# Side-chain replacements in a minibinder against the IS66 accessory protein TnpB

Target sequence: MIPSGVKVFLASHPIDFRKGPDSLLSLVRDAGSDPFNGALYVFRAKRADRVKIVWWDGSGVCLYAKRLEKAQFCWPRIGHHRVQLNHAQLLALVDGMDWKRVRSTPVKPPEIVG

Starting binder sequence: PSEEVKRKLSKLKEGKRYRVEILLYREGSGDYEEIYVIGNKEGAIRFVREWVNRAERKNLKVELKIVELPN

Folding the sequences together gives this model.
């Protein structure tokens, strides 16, 4: 599954959608980020109807891609800075919902058991 | 299909790298999810099992391709 509880970063620009997982991981590295830290790196196509997510799971590179036939993802404005999402915002994005309307309510710390 | 998946996974070798490609879809829909991993035997097995289980829960069709890569 797509990991939870990790940092989520959106790339600042659309990418060539023909790129595979190794090429996307190289883009993370070339941008000065650590592709092996377990964070999720999210990319979009120009048409905004496709998303790719790349991450390192401890043993290999993983990629998730999704296409919406009759809709487009709600995508952040393209800029010079990458955008960081929380997990609820990522799920909303992947479901094709307006992730910007997802409230960032502080989550109570989990109680430590045992 | 789950028998075919088990046979494909049983052929994986330690010390090798693999590209695993999984396509999840419904017939008659242009919606799809595509999963792509490059990794060793252990990662490939875990990856395939997780996504095949997802497809079963959602009643989706699965296309699985595993390709051995040069080291």
């Amino acid at each position: 599954m797509i990991p939870s509880g990790v940092k989520v970063f959106l790339a600042s620009h659309p990418i060539d959608f023909r790129k595979g997982p190794d090429s996307l991981l190289s883009l993370v590295r070339d941008a000065g980020s650590d592709p092996f830290n377990g964070a999720l790196y999210v990319f979009r196509a120009k048409r905004a109807d496709r998303v790719k997510i790349v991450w390192w799971d401890g043993s290999g590179v993983c990629l998730y891609a999704k296409r919406l036939e009759k809709a487009q993802f709600c995508w952040p404005r393209i800029g010079h800075h990458r955008v960081q999402l929380n997990h609820a915002q990522l799920l909303a994005l992947v479901d094709g919902m307006d992730w910007k309307r997802v409230r960032s309510t502080p989550v109570k710390p989990p109680e430590i058991v045992g | 299909p789950s028998e075919e998946v088990k046979r494909k996974l049983s052929k994986l070798k330690e010390g090798k790298r693999y590209r695993v490609e999984i396509l999840l879809y419904r017939e008659g829909s242009g919606d799809y999810e595509e999963i792509y991993v490059i990794g060793n035997k252990e990662g490939a097995i875990r990856f395939v099992r997780e996504w095949v289980n997802r497809a079963e829960r959602k009643n989706l069709k699965v296309e699985l391709k595993i390709v051995e890569l040069p080291n």

The target was the IS66 family insertion sequence element accessory protein TnpB from Rhizobiaceae, and the binder was a 71-residue miniprotein. The site centred on a target strand running from Val61 to Arg67. In the starting complex, the binder's second strand paired with it through backbone hydrogen bonds, while the binder's second helix met target Met1, Asp57, Cys62 and Tyr64.

All structures and outcomes here reflect how a predictive model saw the interface, and none was measured in a laboratory. Each design was made from the baseline, meaning the best sequence up to that point, and compared with it.

## The paired strand and the loop leading into it

Replacement of binder serine 29 to threonine lowered predicted affinity, and serine was kept. Both residues only grazed target Glu69 from their loop, so the contacts did not explain the loss.

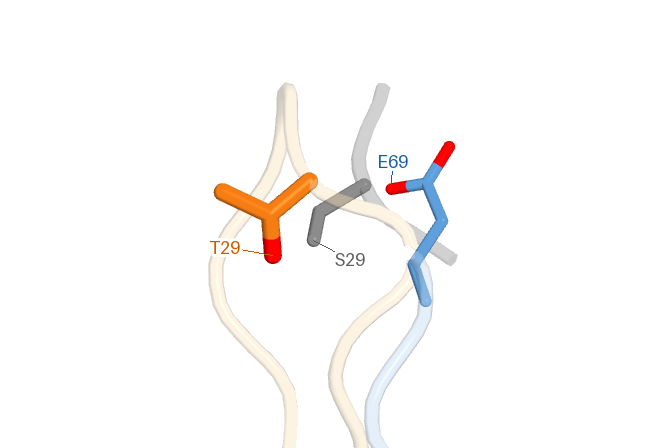
Serine 29 to threonine beside target Glu69, with the old side chain in gray, the new one in orange and the target residue in blue. Here and below, any dashes link polar atoms that lie close in one sampled model; some don't hold up in repeat predictions, and the text doesn't count them.

The design changing binder tyrosine 36 to isoleucine was superior by the score and became the baseline. Both residues rested against target Pro21 and Leu63 and formed a backbone hydrogen bond with Leu63. Since the partners were unchanged, the gain may have come from shape: isoleucine branches at its beta carbon, which favors strand geometry, and it offers a compact nonpolar surface to these nonpolar neighbors.

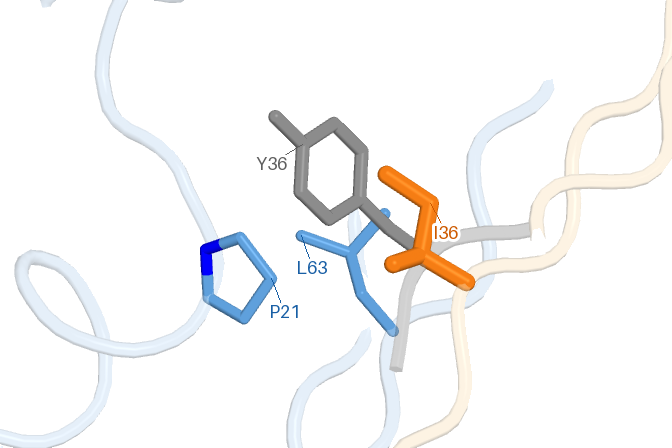
Tyrosine 36 to isoleucine, with target Pro21 and Leu63.

Changing binder glutamate 33 to tyrosine gave far lower predicted affinity and was not carried forward. From the paired strand, glutamate had hydrogen-bonded to target Tyr64 and lain against both Tyr64 and Lys66. The new design could not be placed reliably on the target, so its contacts were unknown. A bulky ring may have fitted this spot poorly.

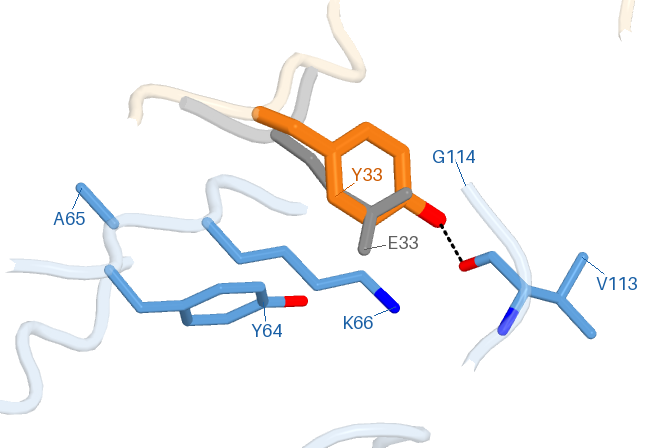
Glutamate 33 to tyrosine, with target Tyr64, Ala65, Lys66, Val113 and Gly114.

At the same position, glutamate 33 to asparagine was inferior by the score, and the baseline stood. Asparagine preserved the hydrogen bond to target Tyr64 and the packing with Tyr64 and Lys66. Elsewhere, binder Ile38 gained contact with target Pro21, and binder Phe47 with target Asp57. No lost contact accounted for the result, although the shorter side chain may have reached its partners with poorer geometry.

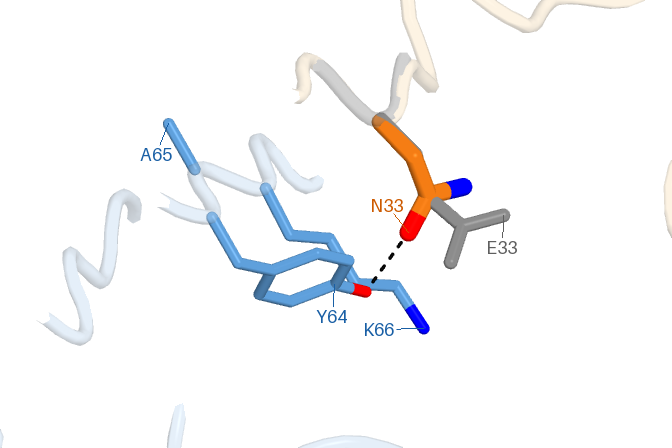
Glutamate 33 to asparagine, with target Tyr64, Ala65 and Lys66.

## The paired strand and its periphery

Predicted affinity was lower after the replacement of arginine 19 to valine in the binder's first strand, so arginine stayed. It had only brushed target Pro21, whereas valine made no lasting contact with the target. Binder Ile36 also lost its packing against Pro21, suggesting that position 19 influenced how the neighboring strand sat.

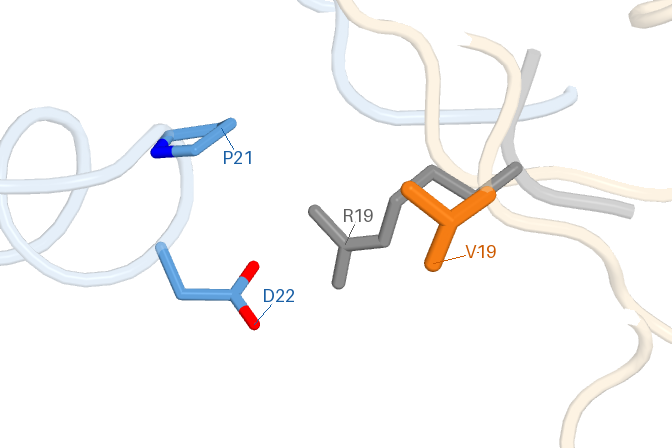
Arginine 19 to valine, with target Pro21 and Asp22.

With binder asparagine 40 to threonine, predicted affinity was higher, and Thr40 joined Ile36 in the baseline. Neither residue at this loop position touched the target consistently. However, binder Ile38 now met target Pro21 and binder Trp51 met target Ile2, while binder Ile35 lost contact with target Tyr64. The benefit was presumably indirect, perhaps a change in the loop that adjusted the adjoining strand and helix.

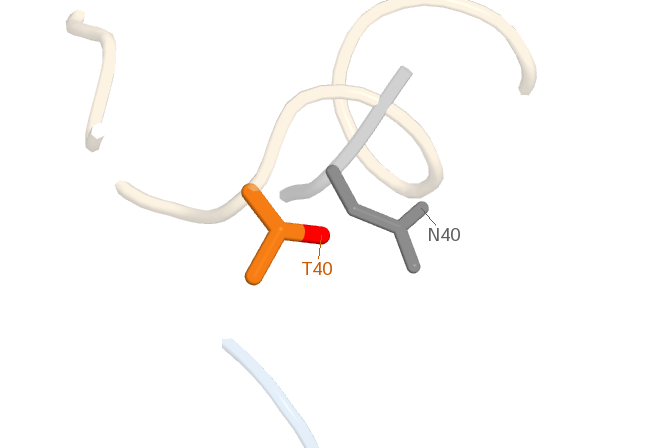
Asparagine 40 to threonine, with no target residue near enough to be drawn.

The design carrying binder glutamate 33 to methionine was far inferior by the score and was set aside. It yielded no dependable arrangement of the complex. Methionine is flexible and roughly as long as glutamate, but a poor hydrogen-bond partner, so the polar tip that had engaged target Tyr64 probably mattered.

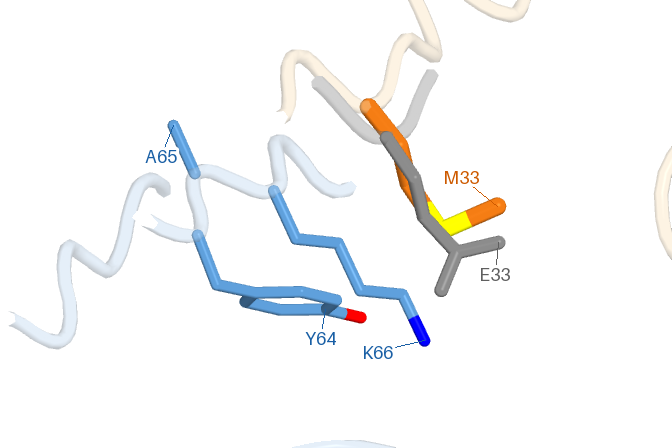
Glutamate 33 to methionine, with target Tyr64, Ala65 and Lys66.

Binder arginine 19 to leucine gave much lower predicted affinity and was not kept. The glancing contact with target Pro21 disappeared, although binder Ile35 gained packing against target Trp55, and binder Phe47 against target Asp57. Taken with valine, this suggested that a long, charged side chain suited this edge of the site better than a nonpolar one. So light a contact did not explain the size of the loss.

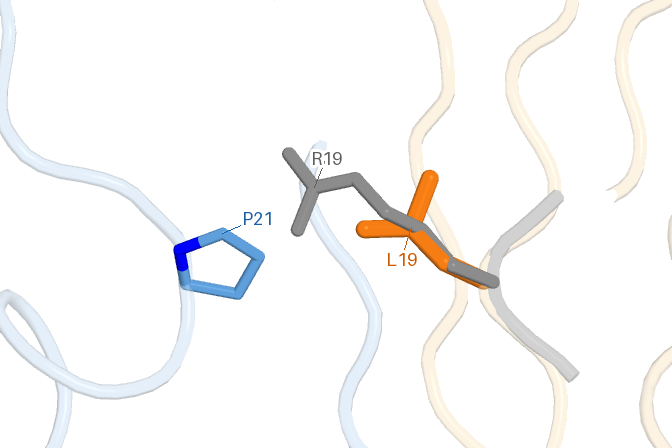
Arginine 19 to leucine, with target Pro21.

Repeated on the baseline containing Thr40, binder glutamate 33 to asparagine was far inferior by the score, and glutamate again remained. As before, asparagine retained the hydrogen bond to target Tyr64 and lay against Tyr64 and Lys66. The direction of the effect held on both backgrounds, but its size differed for reasons the contacts did not reveal.

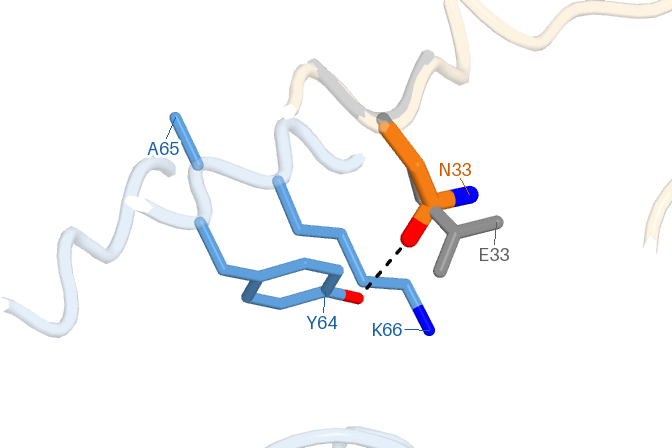
Glutamate 33 to asparagine, shown with target Tyr64, Ala65 and Lys66.

## Along the target strand, from Glu69 to Val61

Changing binder glycine 30 to tryptophan lowered predicted affinity greatly, leaving the baseline as it was. In the loop before the paired strand, glycine's backbone had hydrogen-bonded to target Arg67 and Glu69. Tryptophan kept the Glu69 bond and added packing there, but lost the bond to Arg67. A new hydrogen bond from binder Ser29 to target Glu69 and renewed contact between binder Ile35 and target Tyr64 did not compensate. Glycine can adopt backbone angles that are costly for other residues, and this loop may have relied on that freedom.

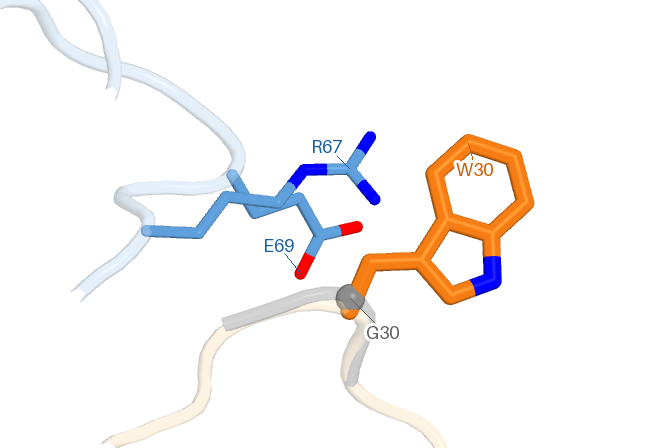
Glycine 30 to tryptophan, with target Arg67 and Glu69.

The replacement of binder glutamate 34 to phenylalanine was inferior by the score and was dropped. Both residues paired with target Ala65 through the backbone alone. The ring found no packing partner on the target, so the change may simply have left a nonpolar group exposed where a well-solvated one had been.

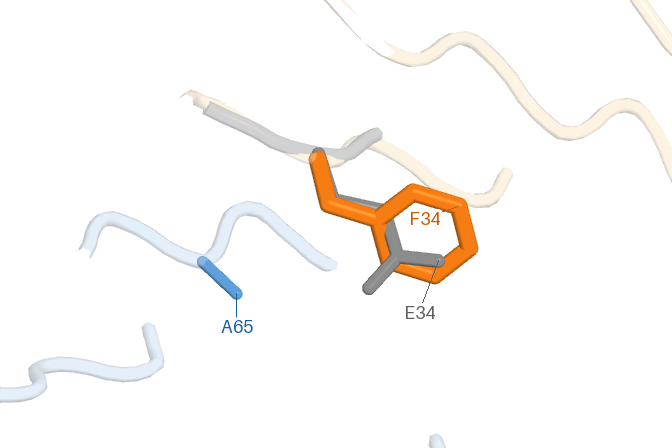
Glutamate 34 to phenylalanine, with target Ala65.

Predicted affinity was essentially unchanged by binder tyrosine 32 to aspartate, and tyrosine was retained. Aspartate kept the backbone pairing and packing with target Arg67 and added a salt bridge to it. Binder Asp31 also gained contact with target Leu68 and no longer sat close to the like charge of target Glu69. These apparent advantages may have been offset by the cost of desolvating the charges, or by aspartate's weak preference for strands.

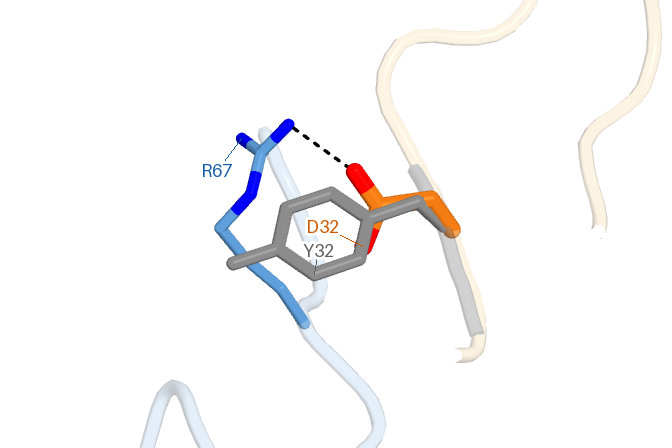
Tyrosine 32 to aspartate, with target Arg67.

The design with binder valine 37 to alanine was comparable to the baseline by the score and did not displace it. Valine had packed against target Cys62, whereas alanine only skimmed Val61 and Cys62. Meanwhile, binder Ile38 gained packing with target Val61, and binder Asp31 with target Leu68. Either valine's contact contributed little, or these adjustments made up for it.

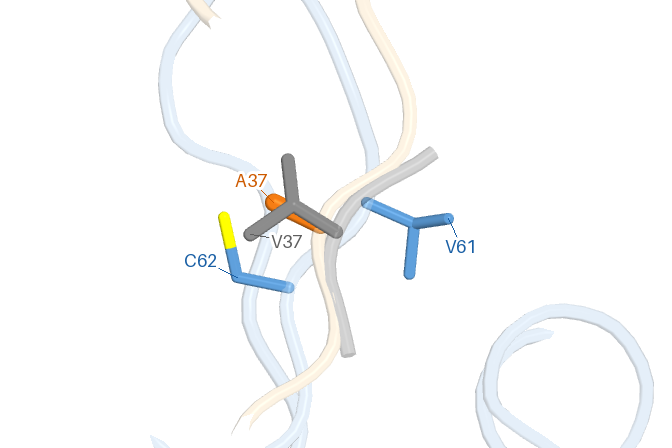
Valine 37 to alanine, with target Val61 and Cys62.

Binder glutamate 33 to arginine produced far lower predicted affinity and was rejected. Arginine still lay against target Tyr64 and Lys66, but the hydrogen bond to Tyr64 was gone and a positive charge now sat near Lys66. Both the missing bond and the repulsion plausibly contributed.

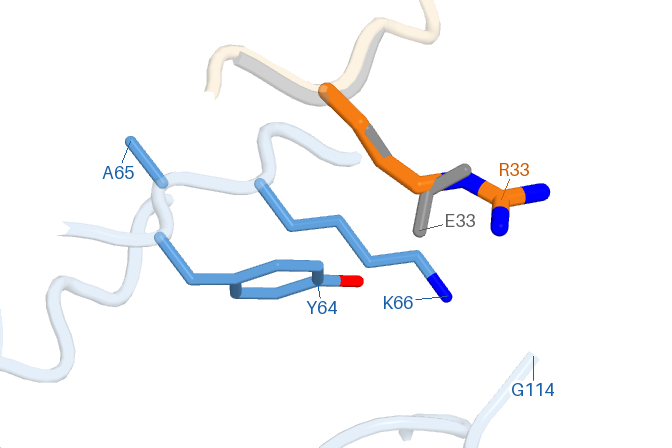
Glutamate 33 to arginine, with target Tyr64, Ala65, Lys66 and Gly114.

Changing binder isoleucine 36 to leucine made the design inferior by the score, so isoleucine stayed. Leucine kept the contact with target Pro21 and the backbone bond to target Leu63, but no longer packed against Leu63. Binder Ile38 also lost contact with Pro21, while binder Ile35 regained target Tyr64. Isoleucine had now outranked both an aromatic residue and its own isomer, consistent with a preference for beta branching.

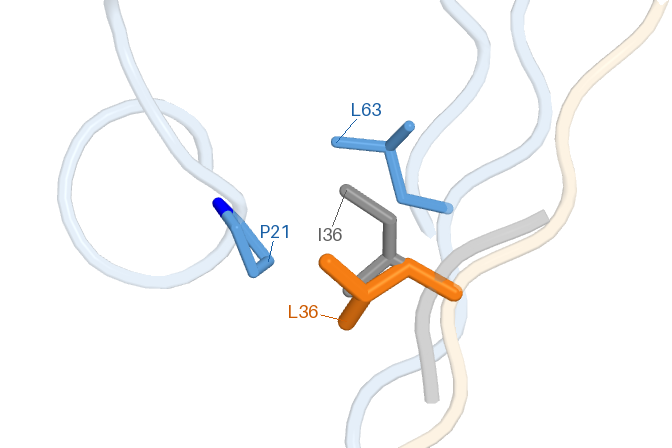
Isoleucine 36 to leucine, with target Pro21 and Leu63.

## The helix and strand facing target Cys62 and Tyr64

In the binder's second helix, phenylalanine 47 to glutamine gave higher predicted affinity and entered the baseline. Phenylalanine had rested against target Trp55 and Cys62. Glutamine gave up Trp55, kept Cys62 and formed a hydrogen bond to target Asp57, while neighboring binder Arg46 gained one to target Ser59. Further away, binder Asp31 met target Leu68 and binder Ile35 met target Tyr64, although binder Ile36 lost its packing with target Leu63. An amide may have suited the border of this polar target loop better than a ring unable to form conventional hydrogen bonds.

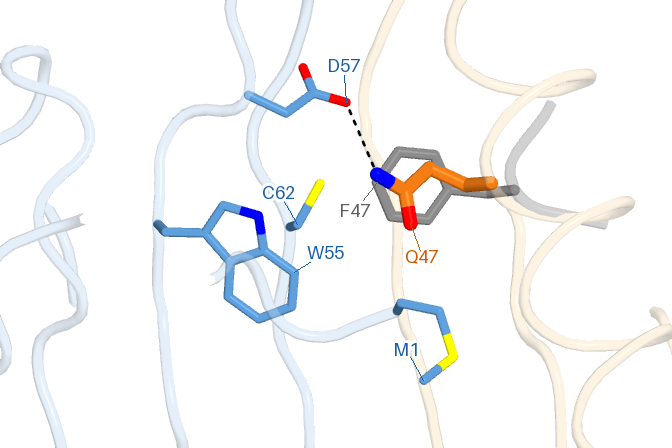
Phenylalanine 47 to glutamine, with target Met1, Trp55, Asp57 and Cys62.

The replacement of binder glutamate 33 to glutamine left predicted affinity about level, and glutamate was kept. Glutamine reproduced the hydrogen bond to target Tyr64 and the packing against Tyr64 and Lys66. Because it shares glutamate's reach but is neutral, negative charge appeared dispensable, at least on this baseline. Suitable length combined with a hydrogen-bond acceptor offered an explanation that fitted every variant at this position.

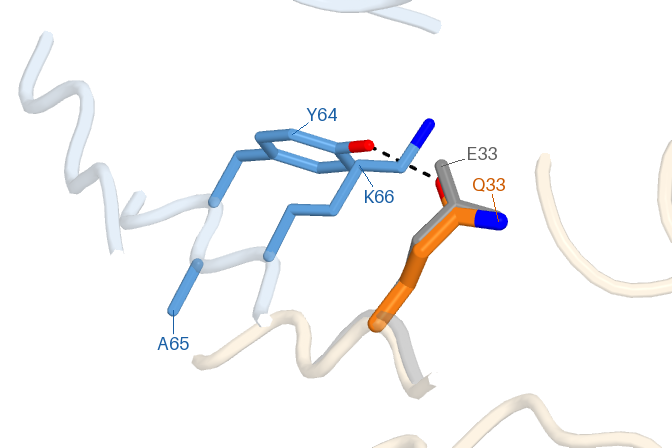
Glutamate 33 to glutamine, with target Tyr64, Ala65 and Lys66.

## The interface as a whole

The best design combined tyrosine 36 to isoleucine, asparagine 40 to threonine and phenylalanine 47 to glutamine. It was far superior to the starting binder by the score, and its interface was predicted with confidence.

Final binder sequence: PSEEVKRKLSKLKEGKRYRVEILLYREGSGDYEEIIVIGTKEGAIRQVREWVNRAERKNLKVELKIVELPN

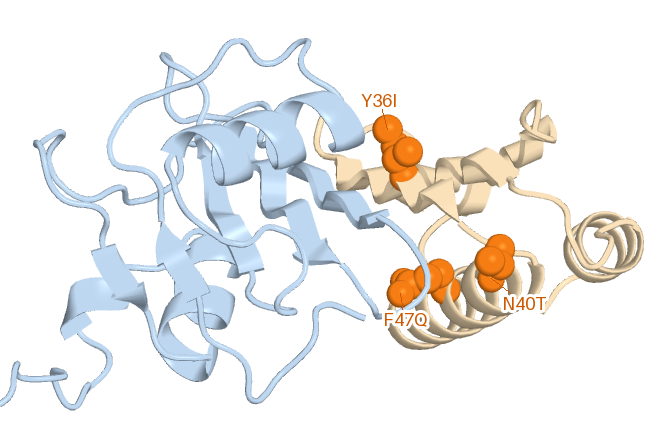
The whole final complex, with the target in pale blue, the binder in pale orange and the side chains that differ from the start as orange spheres.

The predictions favored a binder that paired with the target strand, with binder positions 32, 34, 36 and 38 bonding through the backbone to target Arg67, Ala65, Leu63 and Val61, respectively. Along this strand, they favored isoleucine at binder position 36, beside target Pro21, and glutamate or glutamine at position 33, reaching target Tyr64. Binder position 32 tolerated aspartate, and position 37 tolerated alanine.

On the binder's helix, glutamine was preferred to phenylalanine at position 47, where it joined Arg46 in engaging target Asp57. Binder Glu50, Trp51 and Arg54 covered the target's amino terminus, although their importance was not tested by replacement. Around the binder's edges, the predictions favored Arg19, Ser29, a flexible Gly30 and Thr40.

They disfavored a shorter, nonpolar, aromatic or positively charged side chain at binder position 33, aliphatic residues at position 19, and large rings at positions 30 and 34. Added hydrophobic bulk was generally a poor route to higher predicted affinity at this site, which instead rewarded strand-compatible shapes and polar groups of suitable reach.